Reshaping a nanobody against a Thermincola Spo0A homolog

A lysine projects from a helix of the target, offering a positive charge at its tip and a hydrocarbon stem beneath it. The target is a stage 0 sporulation protein A homolog from Thermincola, possibly a single domain of it, and the binder is a 125-residue nanobody. Nothing here is measured in a laboratory: structures and binding outcomes alike are computed.

Target sequence: MSGFPLKVLIIDDQAGVRHLLEAVAQEEGCQTFTGCNGFEAVDQVKKNQPDLIFMDIRMPGMDGTQALEIILQMGLDIEIVMMTAFAEKEVLDKTPSGRVRYLIKPFDIEEIRSIIRTLADNGNNRQISVG

Starting nanobody: QVQLQESGGGLVQAGGSLRLSCAASGGTFRDYDFGWFRQAPGKEREFVAASDWEFDFDYYADSVRGRFTISRDNAKNTVYLEMNSLKPEDTAVYYCAADRDFVALLYGDDSVDFWGQGTQVTVSS

Computed backbone of the complex, before any changes:
């Protein structure tokens, strides 16, 4: 993937998780932004309008569910991956509108790469099909 | 330079309703996001609701969600808080707030540019 980097926002209160996901996304050629809580998630979406968000559900202050609610109201075209423990997924079985999916912790780095590559390929397919 | 004046507070029985008003003057109303906060005796001021101008959406504290509605009337330069199904726990001084940054209204007091003087709401059992 070259020449057209995806903008990826990573929100997790654990610095190790943020740094790992940031490194994986950067290896895939993405431009990355980070934050550590739901307030920063909202701020970063407004400022940077990312193509893809990885966001943890449980965070101090504003959690991922609250931030997701706000972000979805903005009406932006963003792919959103919520990172959750198994029990937390059951609470969120009612799927919000938009492009939201869930990734269960602990996750495989290849799952992260796959999500990024699929989104990048969808953009390329759209460009190719406009012939 | 923005001035905010709340009104509409009073005494109401539990289960009742009130509508608070916040008249804004001294600036361009459309340039600001607005919020409501409240402070009960002996407690810190807490977030109630905020309205984002840029993306035109509202956000509520969990304790008031489904019972309170924030709205604005650009023609009157006024922000409202419609409070339904009031509980004794809603008793507080309610403050209107304004800031150019919506996230500042989510963080709370020290980040907010302008505050009103407050209006008392008392909910009796």
């Amino acid at each position: 993937m070259s020449g057209f980097p995806l903008k990826v926002l990573i929100i997790d209160d654990q610095a190790g998780v943020r740094h790992l996901l940031e490194a994986v996304a950067q290896e895939e050629g993405c431009q990355t932004f980070t934050g550590c809580n739901g307030f920063e998630a909202v701020d970063q979406v407004k400022k940077n309008q990312p193509d893809l968000i990885f966001m943890d559900i449980r965070m101090p202050g504003m959690d991922g569910t609250q931030a997701l609610e706000i972000i979805l109201q903005m009406g932006l075209d963003i792919e959103i991956v919520m990172m959750t423990a198994f029990a937390e997924k059951e609470v969120l079985d009612k799927t919000p509108s938009g492009r939201v999916r869930y990734l269960i912790k602990p996750f495989d780095i290849e799952e992260i790469r796959s999500i990024i590559r699929t989104l990048a390929d969808n953009g390329n397919n759209r460009q190719i099909s406009v012939g | 330079q923005v001035q905010l004046q709340e009104s509409g507070g009073g005494l109401v029985q539990a289960g009742g309703s009130l509508r608070l008003s916040c008249a804004a003057s001294g600036g361009t109303f459309r340039d600001y996001d607005f919020g409501w906060f409240r402070q009960a005796p002996g407690k810190e001021r807490e977030f109630v609701a905020a309205s984002d101008w840029e993306f035109d959406f509202d956000y509520y504290a969990d304790s008031v969600r489904g019972r309170f509605t924030i709205s604005r009337d650009n023609a009157k330069n006024t922000v409202y808080l419609e409070m339904n199904s009031l509980k004794p726990e809603d008793t507080a001084v309610y403050y209107c707030a304004a800031d150019r940054d919506f996230v500042a209204l989510l963080y709370g007091d020290d980040s907010v540019d302008f505050w009103g003087q407050g209006t008392q709401v008392t909910v009796s059992s």

Numbering runs sequentially along each chain, not by an antibody scheme. The lysine is target K46, which forms a salt bridge with binder D52 in the starting model. Nearby, the binder's CDR2 aromatics F55, F57 and Y59 cover a largely nonpolar surface that includes target I70, M74 and L76, while CDR3 residues V103, L106 and Y107 gather around target F39. Each step changes the binder and is compared with the baseline, the best design so far.

How would binding shift if the binder took on D52->N? Prediction: it would probably weaken greatly. Asparagine keeps roughly the shape of this CDR2 aspartate but lacks the negative charge that pairs with target K46. The variant cannot be placed reliably on the target, which suggests that the charge matters. The baseline stays.

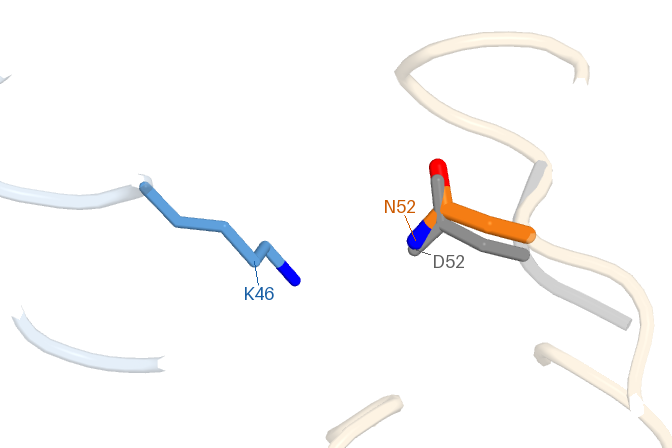
D52->N beside target K46, with the old side chain in gray, the new one in orange and target residues in blue. Each close-up shows one of several predicted models, with close polar atoms joined by dashes; some don't hold up in repeat predictions, and the text doesn't count them.

What are F57->L and Y59->K together likely to do to binding? Prediction: likely diminish it sharply. In CDR2, F57 lies against target I70, Q73 and M74, while Y59 rests on target M62 and I70 and hydrogen-bonds to Q66. Leucine offers less surface, and lysine brings a charge to a mostly nonpolar patch. No dependable pose emerges, and either substitution could be responsible. Both are dropped.

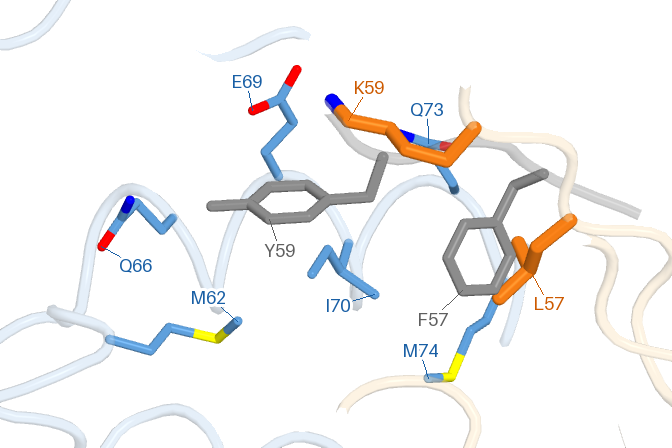
F57->L and Y59->K with target M62, Q66, E69, I70, Q73 and M74.

Which label fits F102->Q with Y107->L: beneficial, detrimental or neutral? Prediction: strongly detrimental. Both sit in CDR3, where F102 only grazes target K46 and Y107 leans on target F39. The pair removes aromatic rings from both spots, and the binder's placement becomes uncertain. Poorer cover of F39 is one possible cause, but the effects cannot be separated. Neither is kept.

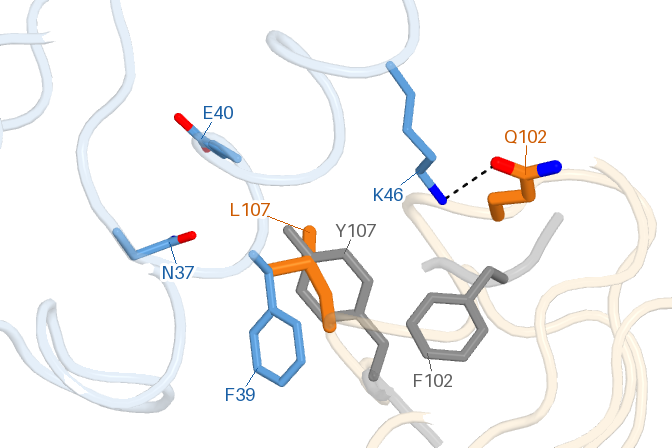
F102->Q and Y107->L with target N37, F39, E40 and K46.

How would binding respond to F55->I? Prediction: it would likely become much weaker. The CDR2 ring of F55 packs against target K46, M74 and L76. Isoleucine is also hydrophobic, but it is shorter and branches near the backbone. The model finds no convincing fit, so reach and flatness may count for more here than greasiness alone. F55 remains.

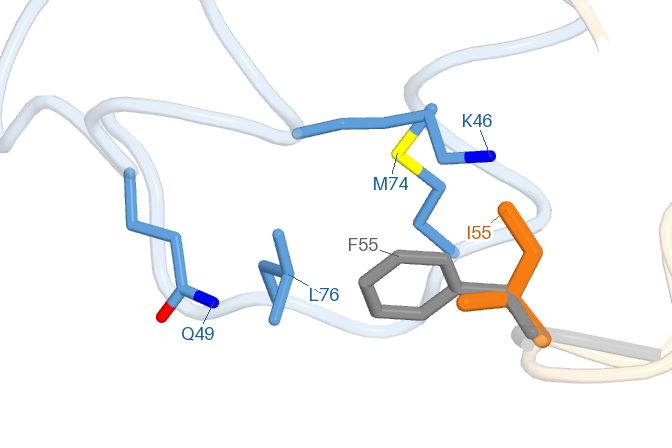
F55->I, laid onto the earlier design's pose, with target K46, Q49, M74 and L76.

What are E54->Q and F57->E likely to do? Prediction: likely reduce binding severely. In CDR2, E54 makes only glancing contact with target K46, and glutamine removes its charge. Glutamate at binder position 57 puts an acid where a ring meets target I70, Q73 and M74. Burying that charge could be costly, but the pose is unresolved and neither change is tested alone. The pair is discarded.

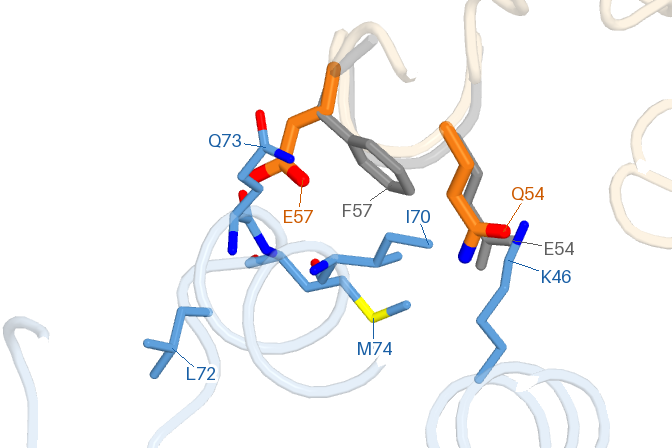
E54->Q and F57->E, laid onto the earlier design's pose, with target K46, I70, L72, Q73 and M74.

Is F55->L with Y107->F beneficial, detrimental or neutral? Prediction: highly detrimental. Leucine replaces the ring that meets target K46, M74 and L76, while phenylalanine keeps a ring for target F39 but drops the hydroxyl. No trustworthy complex results. The earlier isoleucine result makes binder position 55 a suspect, without clearing position 107. The baseline is unchanged.

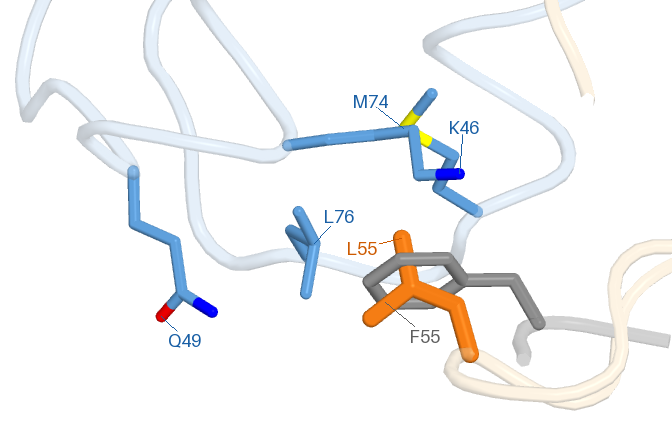
F55->L with target K46, Q49, M74 and L76.

How would binding shift with F55->V and Y107->I? Prediction: it would probably fall steeply. Valine has even less reach than isoleucine toward target M74 and L76, and the second substitution trades the ring on target F39 for a branched chain. The binder has no well-defined position afterward. Lost packing at either site could account for this, and both changes are set aside.

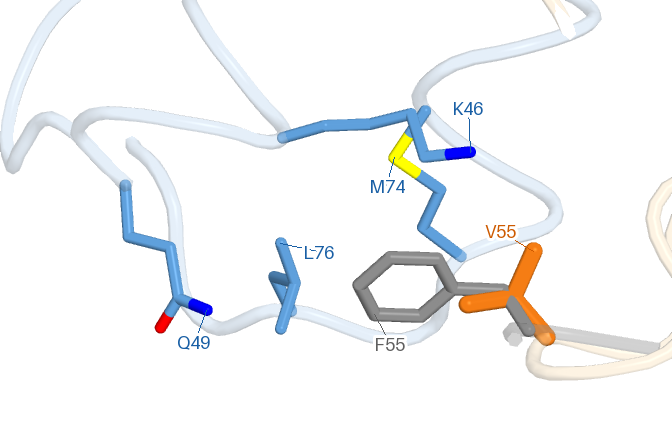
F55->V, laid onto the earlier design's pose, with target K46, Q49, M74 and L76.

What is F55->Y likely to do to binding? Prediction: likely enhance it. Tyrosine preserves the packing on target K46, M74 and L76 and adds a hydrogen bond to Q49, in a target loop. The gain plausibly comes from keeping the ring while offering a hydroxyl to a polar neighbor. Y55 enters the baseline.

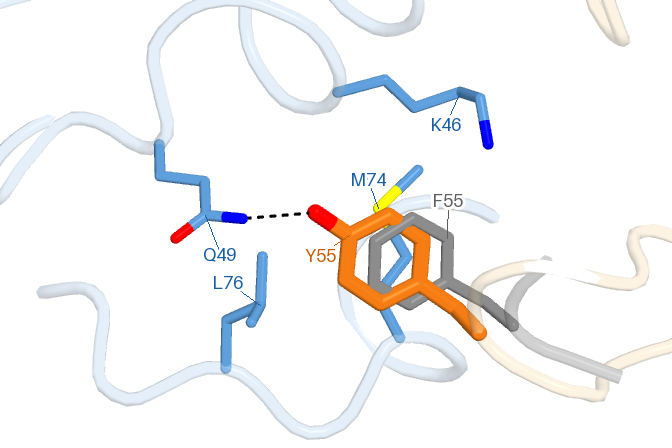
F55->Y with target K46, Q49, M74 and L76.

Which label suits D52->Q: beneficial, detrimental or neutral? Prediction: strongly detrimental. Glutamine is longer than aspartate and neutral, so it cannot maintain the salt bridge to target K46. The model cannot settle on a pose. Since the shorter amide fares badly too, the missing charge is the simplest explanation. D52 is retained.

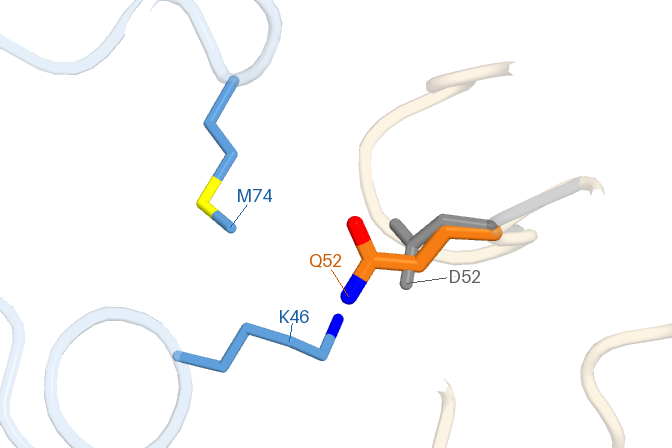
D52->Q, laid onto the earlier design's pose, with target K46 and M74.

How would binding change if the binder took on E54->R? Prediction: it would likely weaken a great deal. In the current baseline, E54 has its own salt bridge to target K46. Arginine reverses the charge, and the variant's placement is unreliable. Repulsion from the lysine is a reasonable inference. The glutamate stays.

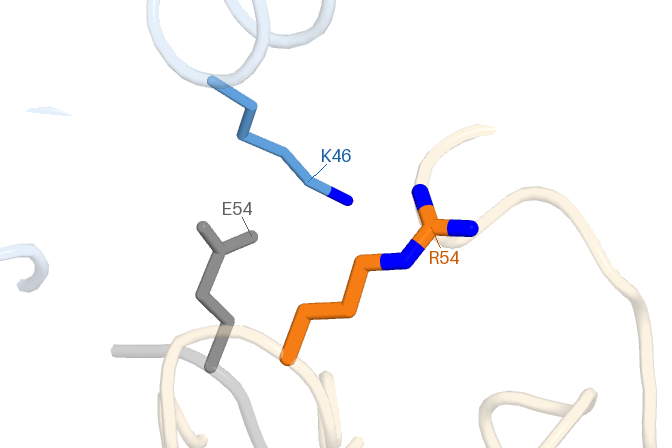
E54->R beside target K46.

What are W53->Q and D113->A likely to do to binding? Prediction: likely improve it. Neither position 53 in CDR2 nor position 113 in CDR3 touches the target consistently, before or after, and binder Y55 actually stops packing on target K46. The contacts do not explain the gain. An indirect effect on loop shape is possible, but neither substitution can be credited alone. Both are carried forward.

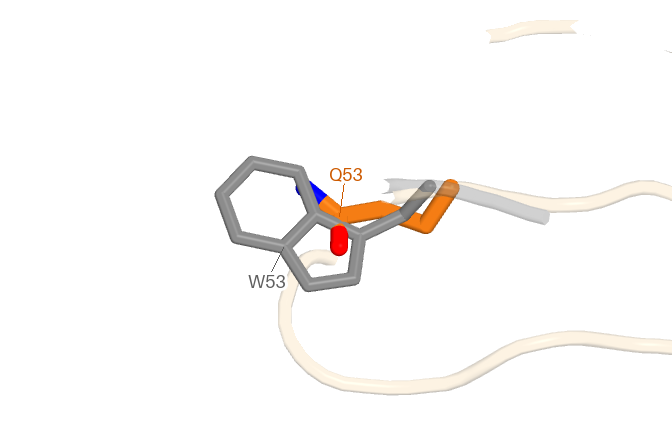
W53->Q, with no target residue close enough to be drawn.

Is Y55->P beneficial, detrimental or neutral? Prediction: severely detrimental. Y55 hydrogen-bonds to target Q49 and lies on M74 and L76. Proline has neither the hydroxyl nor the broad aromatic face, and its constrained backbone may also distort CDR2. No credible docking arrangement appears, and the baseline keeps Y55.

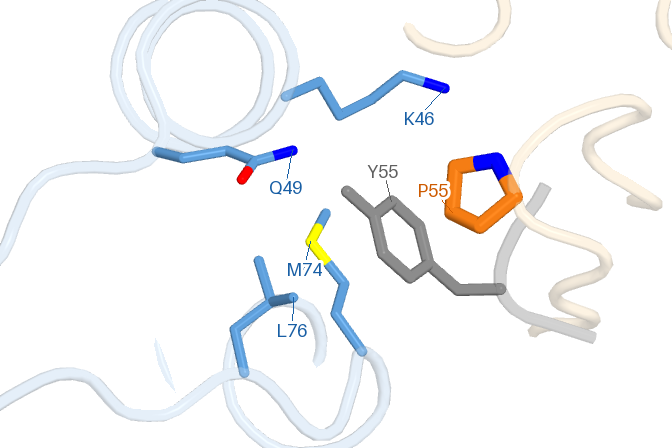
Y55->P with target K46, Q49, M74 and L76.

How would binding shift with Y107->R? Prediction: it would probably strengthen. Arginine packs on target F39, as tyrosine does, so the list of partners alone does not explain the improvement. Its long chain and flat, positive tip can lie against an aromatic ring, and a cation-pi attraction may help, though that is an inference. R107 joins the baseline.

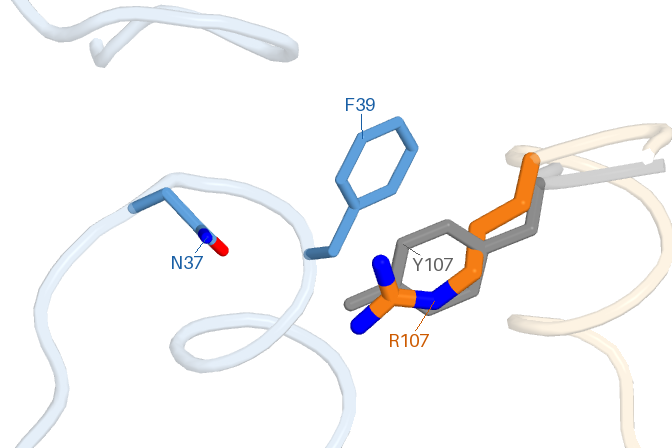
Y107->R with target N37 and F39.

What are Y55->I and R107->L likely to do? Prediction: likely diminish binding greatly. Isoleucine cannot hydrogen-bond to target Q49 and has less surface for M74 and L76, while leucine removes the long, charged side chain from target F39. The pose becomes doubtful. Isoleucine at binder position 55 is damaging by itself in an earlier step, so leucine's share is unknown. Neither is adopted.

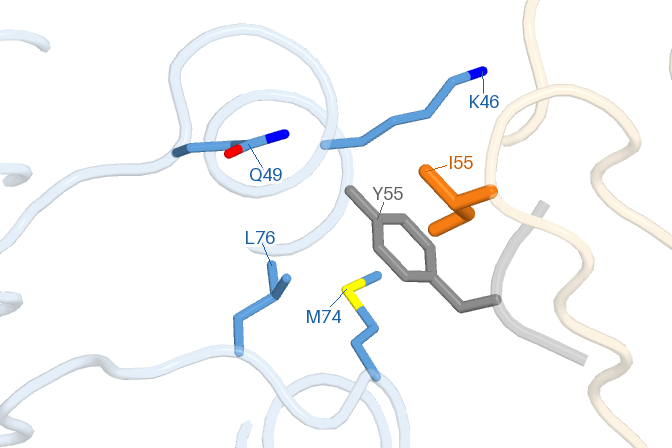
Y55->I with target K46, Q49, M74 and L76.

On the present baseline, is D52->Q beneficial, detrimental or neutral? Prediction: detrimental. This time a pose is available, with glutamine only brushing target K46 in place of the salt bridge. Elsewhere in the binder, E54 loses its salt bridge to that lysine, F102 loses its packing on it, and Y55 loses its hydrogen bond to target Q49. D52 appears to hold this whole neighborhood in place, and it stays.

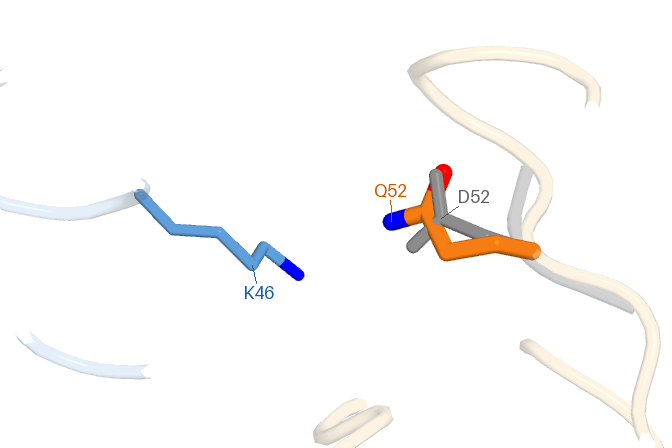
D52->Q beside target K46.

How would binding shift if the binder took on F57->Y? Prediction: it would likely weaken sharply. Tyrosine packs on the same target residues as phenylalanine, I70, Q73 and M74, so the contacts leave the drop unexplained. The hydroxyl gains no hydrogen bond to the target and may be awkward to accommodate, unlike the one at binder position 55. F57 is kept.

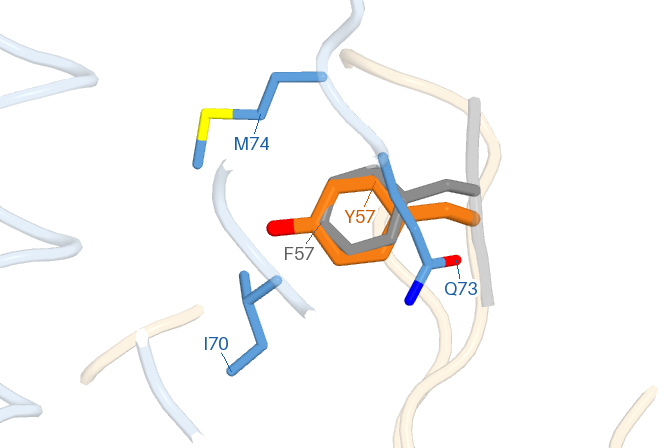
F57->Y with target I70, Q73 and M74.

The best design overall carries W53->Q, F55->Y, Y107->R and D113->A. It is predicted to bind far better than the starting nanobody, with a confidently modelled interface.

Final nanobody: QVQLQESGGGLVQAGGSLRLSCAASGGTFRDYDFGWFRQAPGKEREFVAASDQEYDFDYYADSVRGRFTISRDNAKNTVYLEMNSLKPEDTAVYYCAADRDFVALLRGDDSVAFWGQGTQVTVSS

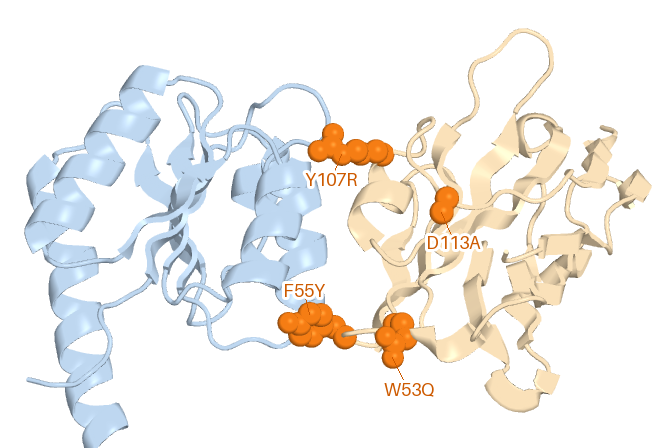
The whole final complex, with the target in pale blue, the binder in pale orange and the side chains that differ from the start as orange spheres.

For this target, the predictions favor acids around K46, supplied by binder D52 and E54, with F102 packing alongside. They disfavor neutral amides at binder position 52 and a positive charge at 54. The adjoining nonpolar surface calls for carefully matched rings: tyrosine at binder position 55, covering target M74 and L76 while reaching Q49, and phenylalanine at 57, against target I70, Q73 and M74. Avoid aliphatic side chains or proline at 55, and tyrosine at 57. Leucine and glutamate at 57 also fare poorly, though only tested in pairs.

Target F39 is covered by binder V103, L106 and R107, with arginine favored over tyrosine at that last position. Binder Y59 on target E69 and I70, the D58 backbone hydrogen bond to target Q73, and the salt bridge from framework R65 to target E69 complete the modelled interface, although their separate contributions are untested. Binder D101 remains near the like charge of target D43, a possible liability that no step examines.